Substitutions in a minibinder against a Clostridium DUF4160 domain-containing protein

Target sequence: MGKLFAIDYTVIYMKHFDTDRHIDPHFHVKILNTDQKASISILSKTIIAGNIDQYTLKLIQTWIMIHQEELIANWNRAVIGKEIYSINPKFRL

Starting binder: QPESEESLITLTPEEEAQLRRLARSESPKLALFAAEGGRYYKEGDPEKRREFVRIFRELLEIMRAQ

Backbone model:
């Protein structure tokens, strides 16, 4: 399992060989100190399992939009057991 | 009646001002969204602009409902 990004108690990560239930490219998110966790499709940008609040979902959808190529590259590595790399912001604040 | 293409790919001046304000938010998550999303929108082709405009307007509606 590899951490992709973290901000404001939101942790985004990807699992190796994670094709058992869903073969669609996806990652996982959890919000620390809460029960919120979900699996999110990279291509459709929708929750495929679990639950997170709609505010956080919109921020994550923007993040997917910006980093879609890196997310798909990480997915292609993860499904064959290769290293998953973190994704850094493209622009400084 | 379908909305015009222009309204789906271009933020209003008021929405652009709101986006700039959000980029200065004390919430790091919201500030990152606004800064990176804003740049993606400004530098994007029409398809990228449409995607961001839709997501941003949905975010604004969620924030207003609170």
């Amino acid at each position: 399992m590899g951490k992709l990004f973290a901000i404001d108690y939101t942790v985004i990560y990807m699992k190796h060989f994670d094709t058992d239930r869903h073969i669609d490219p996806h990652f996982h998110v959890k919000i620390l100190n809460t029960d919120q966790k979900a699996s999110i499709s990279i291509l459709s940008k929708t929750i495929i399992a679990g639950n997170i609040d709609q505010y956080t979902l919109k921020l994550i959808q923007t993040w997917i939009m910006i980093h879609q190529e890196e997310l798909i590259a990480n997915w292609n590595r993860a499904v064959i057991g290769k290293e998953i790399y973190s994704i850094n912001p493209k622009f400084r604040l | 009646q379908p909305e015009s293409e222009e309204s789906l790919i271009t933020l209003t001046p008021e929405e652009e001002a709101q986006l700039r304000r959000l980029a200065r938010s004390e919430s790091p998550k919201l500030a990152l969204f606004a800064a990176e999303g804003g740049r993606y929108y400004k530098e994007g082709d029409p398809e990228k602009r449409r995607e961001f405009v839709r997501i941003f307007r949905e975010l604004l509606e969620i924030m207003r409902a609170q």

All structures and outcomes here were computed, not measured, so each comparison of binding is a prediction.

1. Changing the binder's Phe33 to Arg and Tyr40 to Phe gave a variant that scored far below the starting design. In helix 3, Phe33 had lain against the target's Leu59 and Thr62; arginine kept Leu59 but exchanged Thr62 for Trp63. Phe40 preserved the tyrosine's contacts with target Met65 and Ile66. A charge in a largely nonpolar patch was the likelier problem, although the substitutions were not separated.

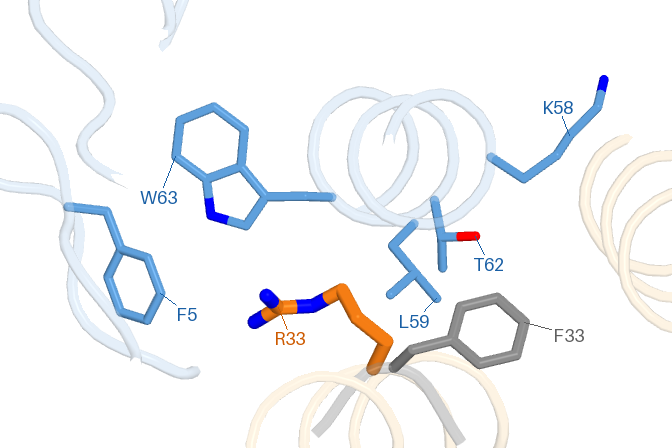
Phe33 to Arg beside target Phe5, Lys58, Leu59, Thr62 and Trp63, with the old side chain gray, the new one orange and target residues blue. Here and below, any dashes link polar atoms that lie close in one sampled model; the text follows the consensus of the predictions, so the two can differ.

2. With Gly37 to Pro and Glu58 to Asp, the binder scored below the starting design. Proline pressed against target Thr62 and Ile66, which glycine had only grazed, and Asp58 in helix 4 kept the salt bridge to target Lys58. Proline cannot donate a backbone hydrogen bond, so it may have strained helix 3.

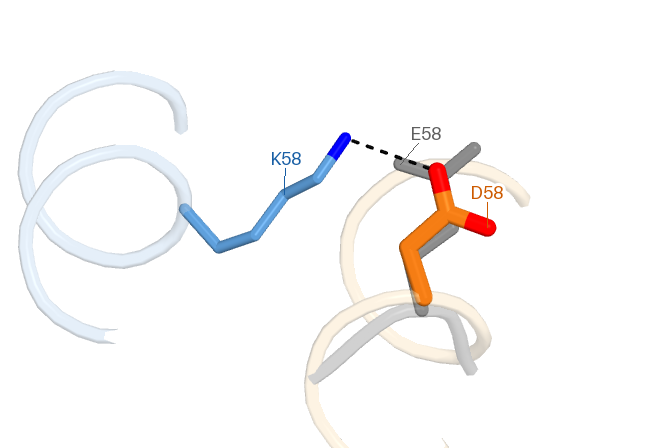
Glu58 to Asp beside target Lys58.

3. The variant carrying Leu32 to Phe and Arg39 to Tyr scored about level with the starting design and was not kept. Phe32 met the same nonpolar target residues as leucine: Phe5, Ile7 and Pro89. Tyr39 added target Lys90 to the existing Phe91 contact, while binder residues 28 and 29 lost Ile7. The larger rings seemed to redistribute contacts without net benefit.

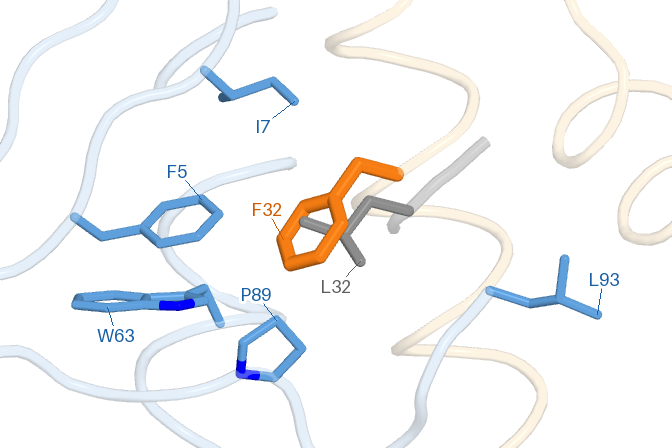
Leu32 to Phe beside target Phe5, Ile7, Trp63, Pro89 and Leu93.

4. Substituting Leu32 to Glu and Tyr40 to Arg left the binder scoring far below the starting design. Glu32 lost target Phe5 and Pro89, though it reached Phe91, and Arg40 lost target Met65. Both substitutions put charges against hydrophobic surface, where shedding water was probably costly.

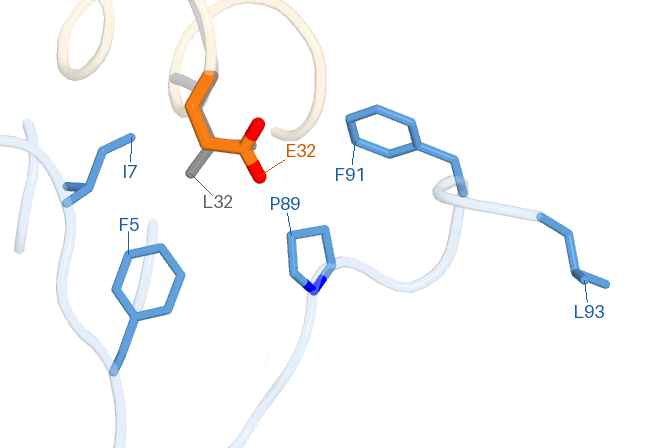
Leu32 to Glu beside target Phe5, Ile7, Pro89, Phe91 and Leu93.

5. Pro28 to Arg, together with Ala35 to Ile, scored above the starting design and became the best design so far. Arg28 kept proline's contact with target Ile7 and added a backbone hydrogen bond to target Asp8. Farther along helix 3, alanine had only brushed target Leu93, whereas the larger isoleucine rested on Phe91. Either the polar or the hydrophobic addition could have helped.

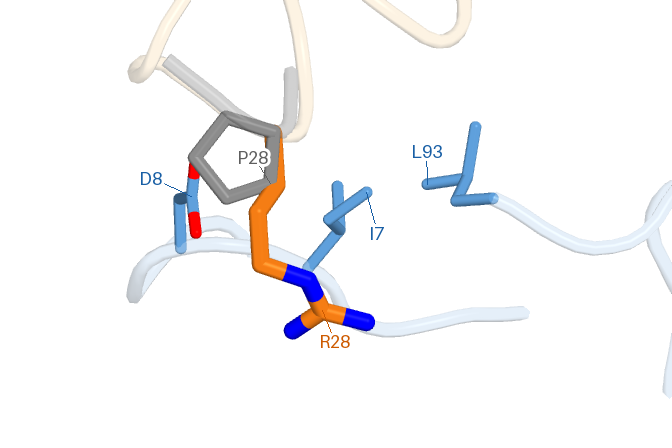
Pro28 to Arg beside target Ile7, Asp8 and Leu93.

6. The next variant, Asp45 to Thr with Ile55 to Asn, scored above the best design so far and replaced it. Binder loop residue 45 made no lasting target contact in either form. In helix 4, Ile55 had touched target Lys58, Gln61 and Met65; asparagine kept Lys58 and formed a hydrogen bond to Thr62. An amide plausibly suited these polar neighbors, though an indirect effect of Thr45 remained possible.

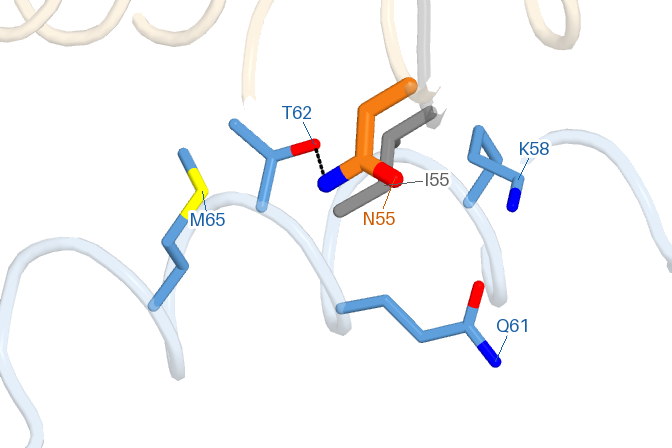
Ile55 to Asn beside target Lys58, Gln61, Thr62 and Met65.

7. Reverting Arg28 to Pro and Ile35 to Ala produced a variant scoring below the best design so far. Proline still touched target Ile7 and Asp8 but lost the backbone hydrogen bond to Asp8, while alanine retained target Phe91. This supported the value of the pair from variant 5, again without separating its members.

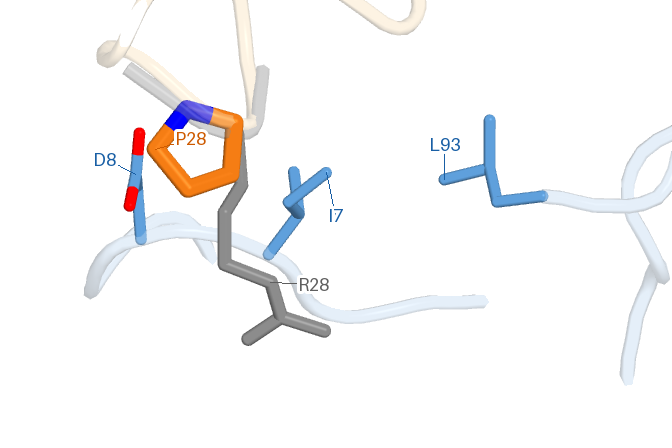
Arg28 to Pro beside target Ile7, Asp8 and Leu93.

8. Ser27 to Lys and Arg28 to Leu together scored below the best design so far. The loop serine had been in slight contact with target Asp8 and Tyr55, but lysine found no stable partner. Leu28 kept target Ile7 and lost Asp8, and binder Lys29 lost its hydrogen bond to target Thr56. Looser anchoring at the start of helix 3 may explain the decline.

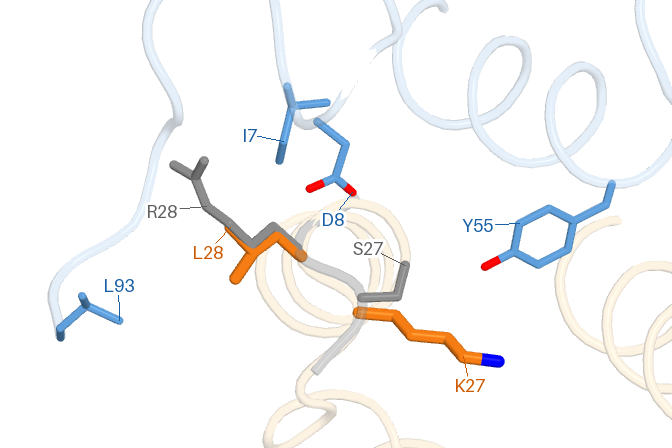
Arg28 to Leu and Ser27 to Lys beside target Ile7, Asp8, Tyr55 and Leu93.

9. A variant with Lys29 to Phe and Phe33 to Tyr scored above the best design so far and was carried forward. Phe29 gave up lysine's hydrogen bonds to target Thr10 and Thr56 but nestled among Ile7, Thr10, Leu59 and Ile60, keeping the backbone bond to Asp8. Tyr33 retained target Leu59 and Thr62. A ring probably suited the mostly hydrophobic site around residue 29 better than a charge, although the tyrosine may also have contributed.

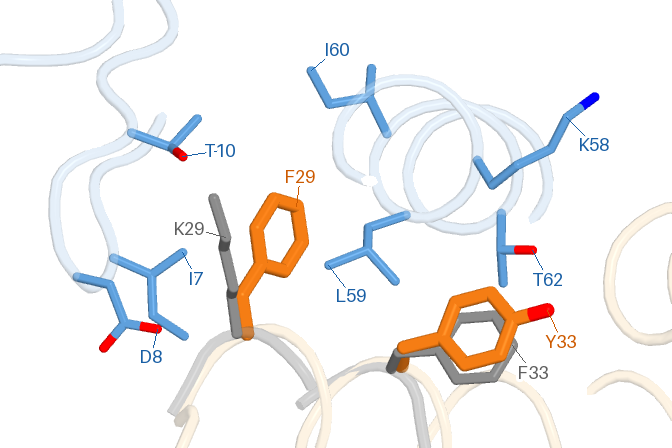
Lys29 to Phe and Phe33 to Tyr beside target Ile7, Asp8, Thr10, Lys58, Leu59, Ile60 and Thr62.

10. When Arg28 to His was combined with Phe52 to Gln, the binder scored far below the best design so far. Histidine preserved the backbone bond to target Asp8 and also reached Leu93. In helix 4, Phe52 had rested on target Thr62, whereas glutamine touched Met65 instead. Since position 28 kept its contacts, suspicion fell on the lost aromatic ring.

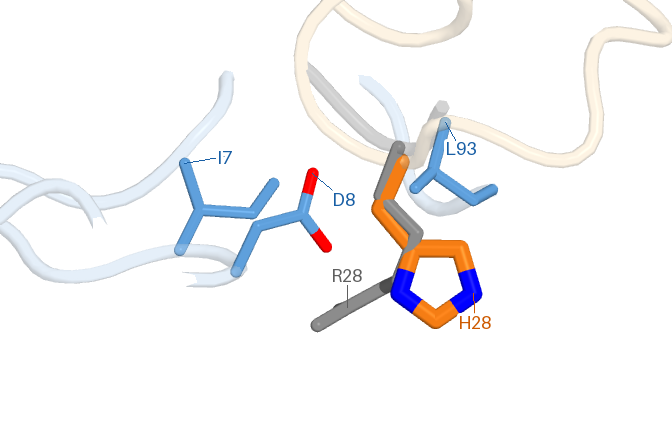
Arg28 to His beside target Ile7, Asp8 and Leu93.

11. Glu36 to Ile with Phe52 to Leu scored far below the best design so far. Glutamate had hydrogen-bonded to target His67 and the Lys90 backbone while lying against Pro89 and Phe91; isoleucine, with no polar group, kept only Phe91. Leu52 shifted from target Thr62 to Met65, as glutamine had. Either loss could have been responsible.

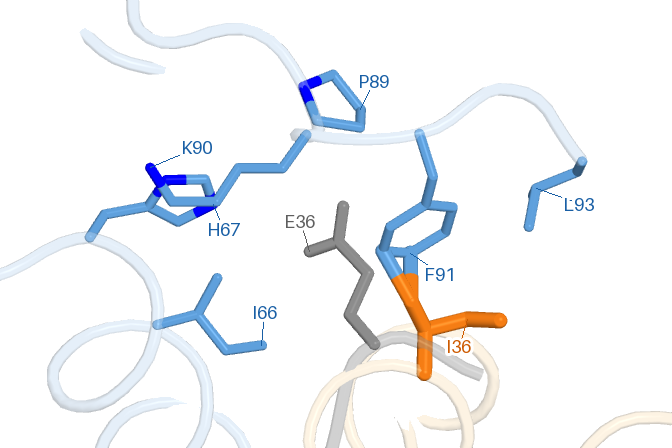
Glu36 to Ile beside target Ile66, His67, Pro89, Lys90, Phe91 and Leu93.

12. The substitutions Glu51 to Trp and Phe52 to Asn gave a variant scoring far below the best design so far. Its placement on the target was too uncertain for new contacts to be read. Tryptophan could not reproduce Glu51's salt bridge to target Lys45, and the ring that had covered target Thr62 was again gone.

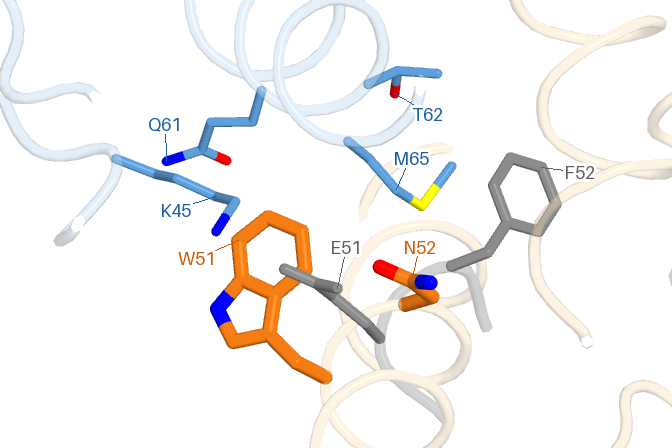
Glu51 to Trp and Phe52 to Asn beside target Lys45, Gln61, Thr62 and Met65.

13. Changing Phe52 to Val and Glu58 to Arg resulted in a binder that scored far below the best design so far. No reliable binding arrangement emerged. Arginine would be expected to repel target Lys58, the glutamate's salt-bridge partner, and valine was much smaller than the ring it replaced. Every variant lacking Phe52 had fallen steeply, though each carried a second substitution.

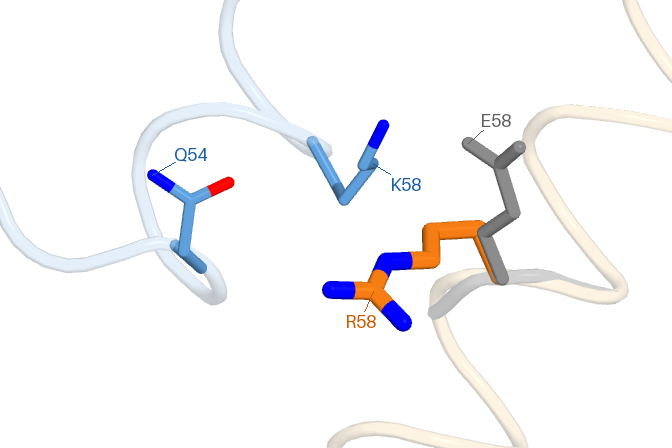
Glu58 to Arg beside target Gln54 and Lys58, with the variant laid onto the earlier design's pose.

14. Leu32 to Val and Glu51 to Asp scored roughly even with the best design so far, which was retained. Valine lost target Phe5 and Pro89 but kept Ile7 and Leu93 and gained Phe91, while binder Phe29 picked up Phe5. Asp51 still touched target Met65 but no longer paired with Lys45. That salt bridge appeared dispensable, and position 32 seemed to accept nonpolar side chains of varied size.

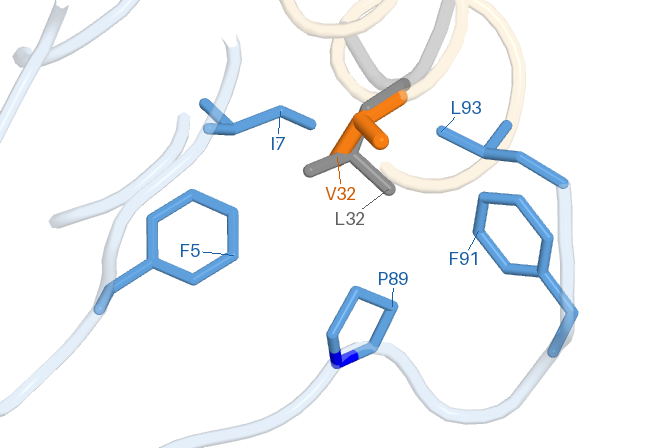
Leu32 to Val beside target Phe5, Ile7, Pro89, Phe91 and Leu93.

15. With Ala31 to Met and Glu36 to Ile, the variant scored far below the best design so far. It could not be placed on the target with confidence. Ala31 had only skimmed target Leu93, so methionine may have lacked room. The second steep drop involving Ile36, this time with Phe52 intact, suggested that the glutamate's hydrogen bonds mattered.

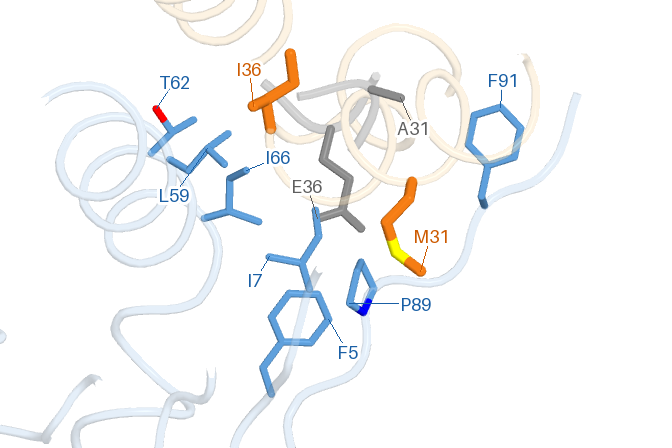
Glu36 to Ile and Ala31 to Met beside target Phe5, Ile7, Leu59, Thr62, Ile66, Pro89 and Phe91.

16. Phe29 to Trp, paired with Tyr33 to Phe, scored below the best design so far. Tryptophan kept the phenylalanine's contacts, reached target Trp63 and hydrogen-bonded to Thr10, while Phe33 retained target Leu59 and Thr62. However, binder Arg28 lost its backbone bond to target Asp8, and binder Asn55 its bond to target Gln61. The bulkier ring may have displaced the binder, or the tyrosine hydroxyl may have mattered.

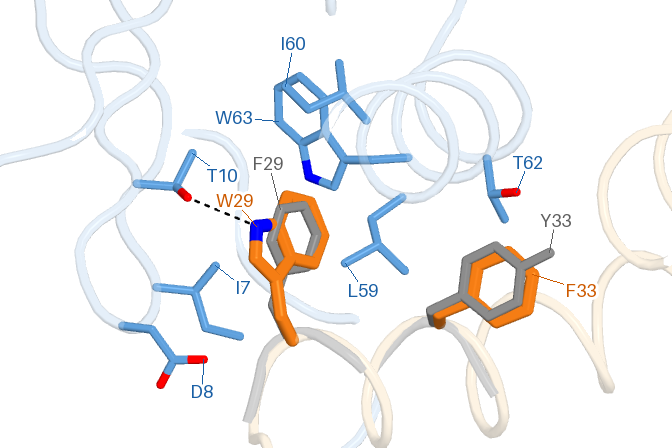
Phe29 to Trp and Tyr33 to Phe beside target Ile7, Asp8, Thr10, Leu59, Ile60, Thr62 and Trp63.

The best design overall was variant 9, which carried Arg28, Phe29, Tyr33, Ile35, Thr45 and Asn55. It scored far above the starting design, and its interface was predicted with confidence.

Final binder: QPESEESLITLTPEEEAQLRRLARSESRFLALYAIEGGRYYKEGTPEKRREFVRNFRELLEIMRAQ

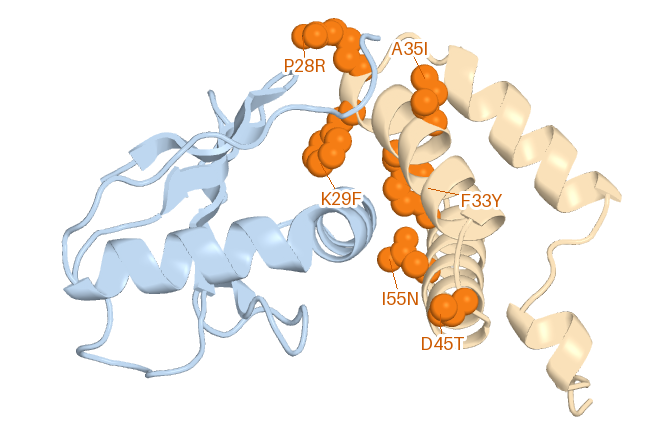
The whole final complex, with the target pale blue, the binder pale orange and side chains that differ from the start as orange spheres.

The predictions favored a binder whose helix 3 covered the target's hydrophobic surface: Phe29 against Ile7, Leu59 and Ile60, a nonpolar residue 32 near Phe5 and Ile7, and Ile35 near Leu93. Aromatic rings at binder positions 33, 40 and 52 covered the target helix from Leu59 to Ile66, with Phe52 apparently hard to replace. The favored polar groups had specific target partners: Arg28 with Asp8, Glu36 with His67 and the Lys90 backbone, Asn55 with Gln61 and Thr62, and an acidic residue 58 with Lys58.

Because substitutions came in pairs, these individual preferences remained inferences. The predictions disfavored variants that put charge at binder positions 32, 33 or 40, proline at 37, tryptophan at 29 or arginine at 58, or that removed Glu36 or Phe52.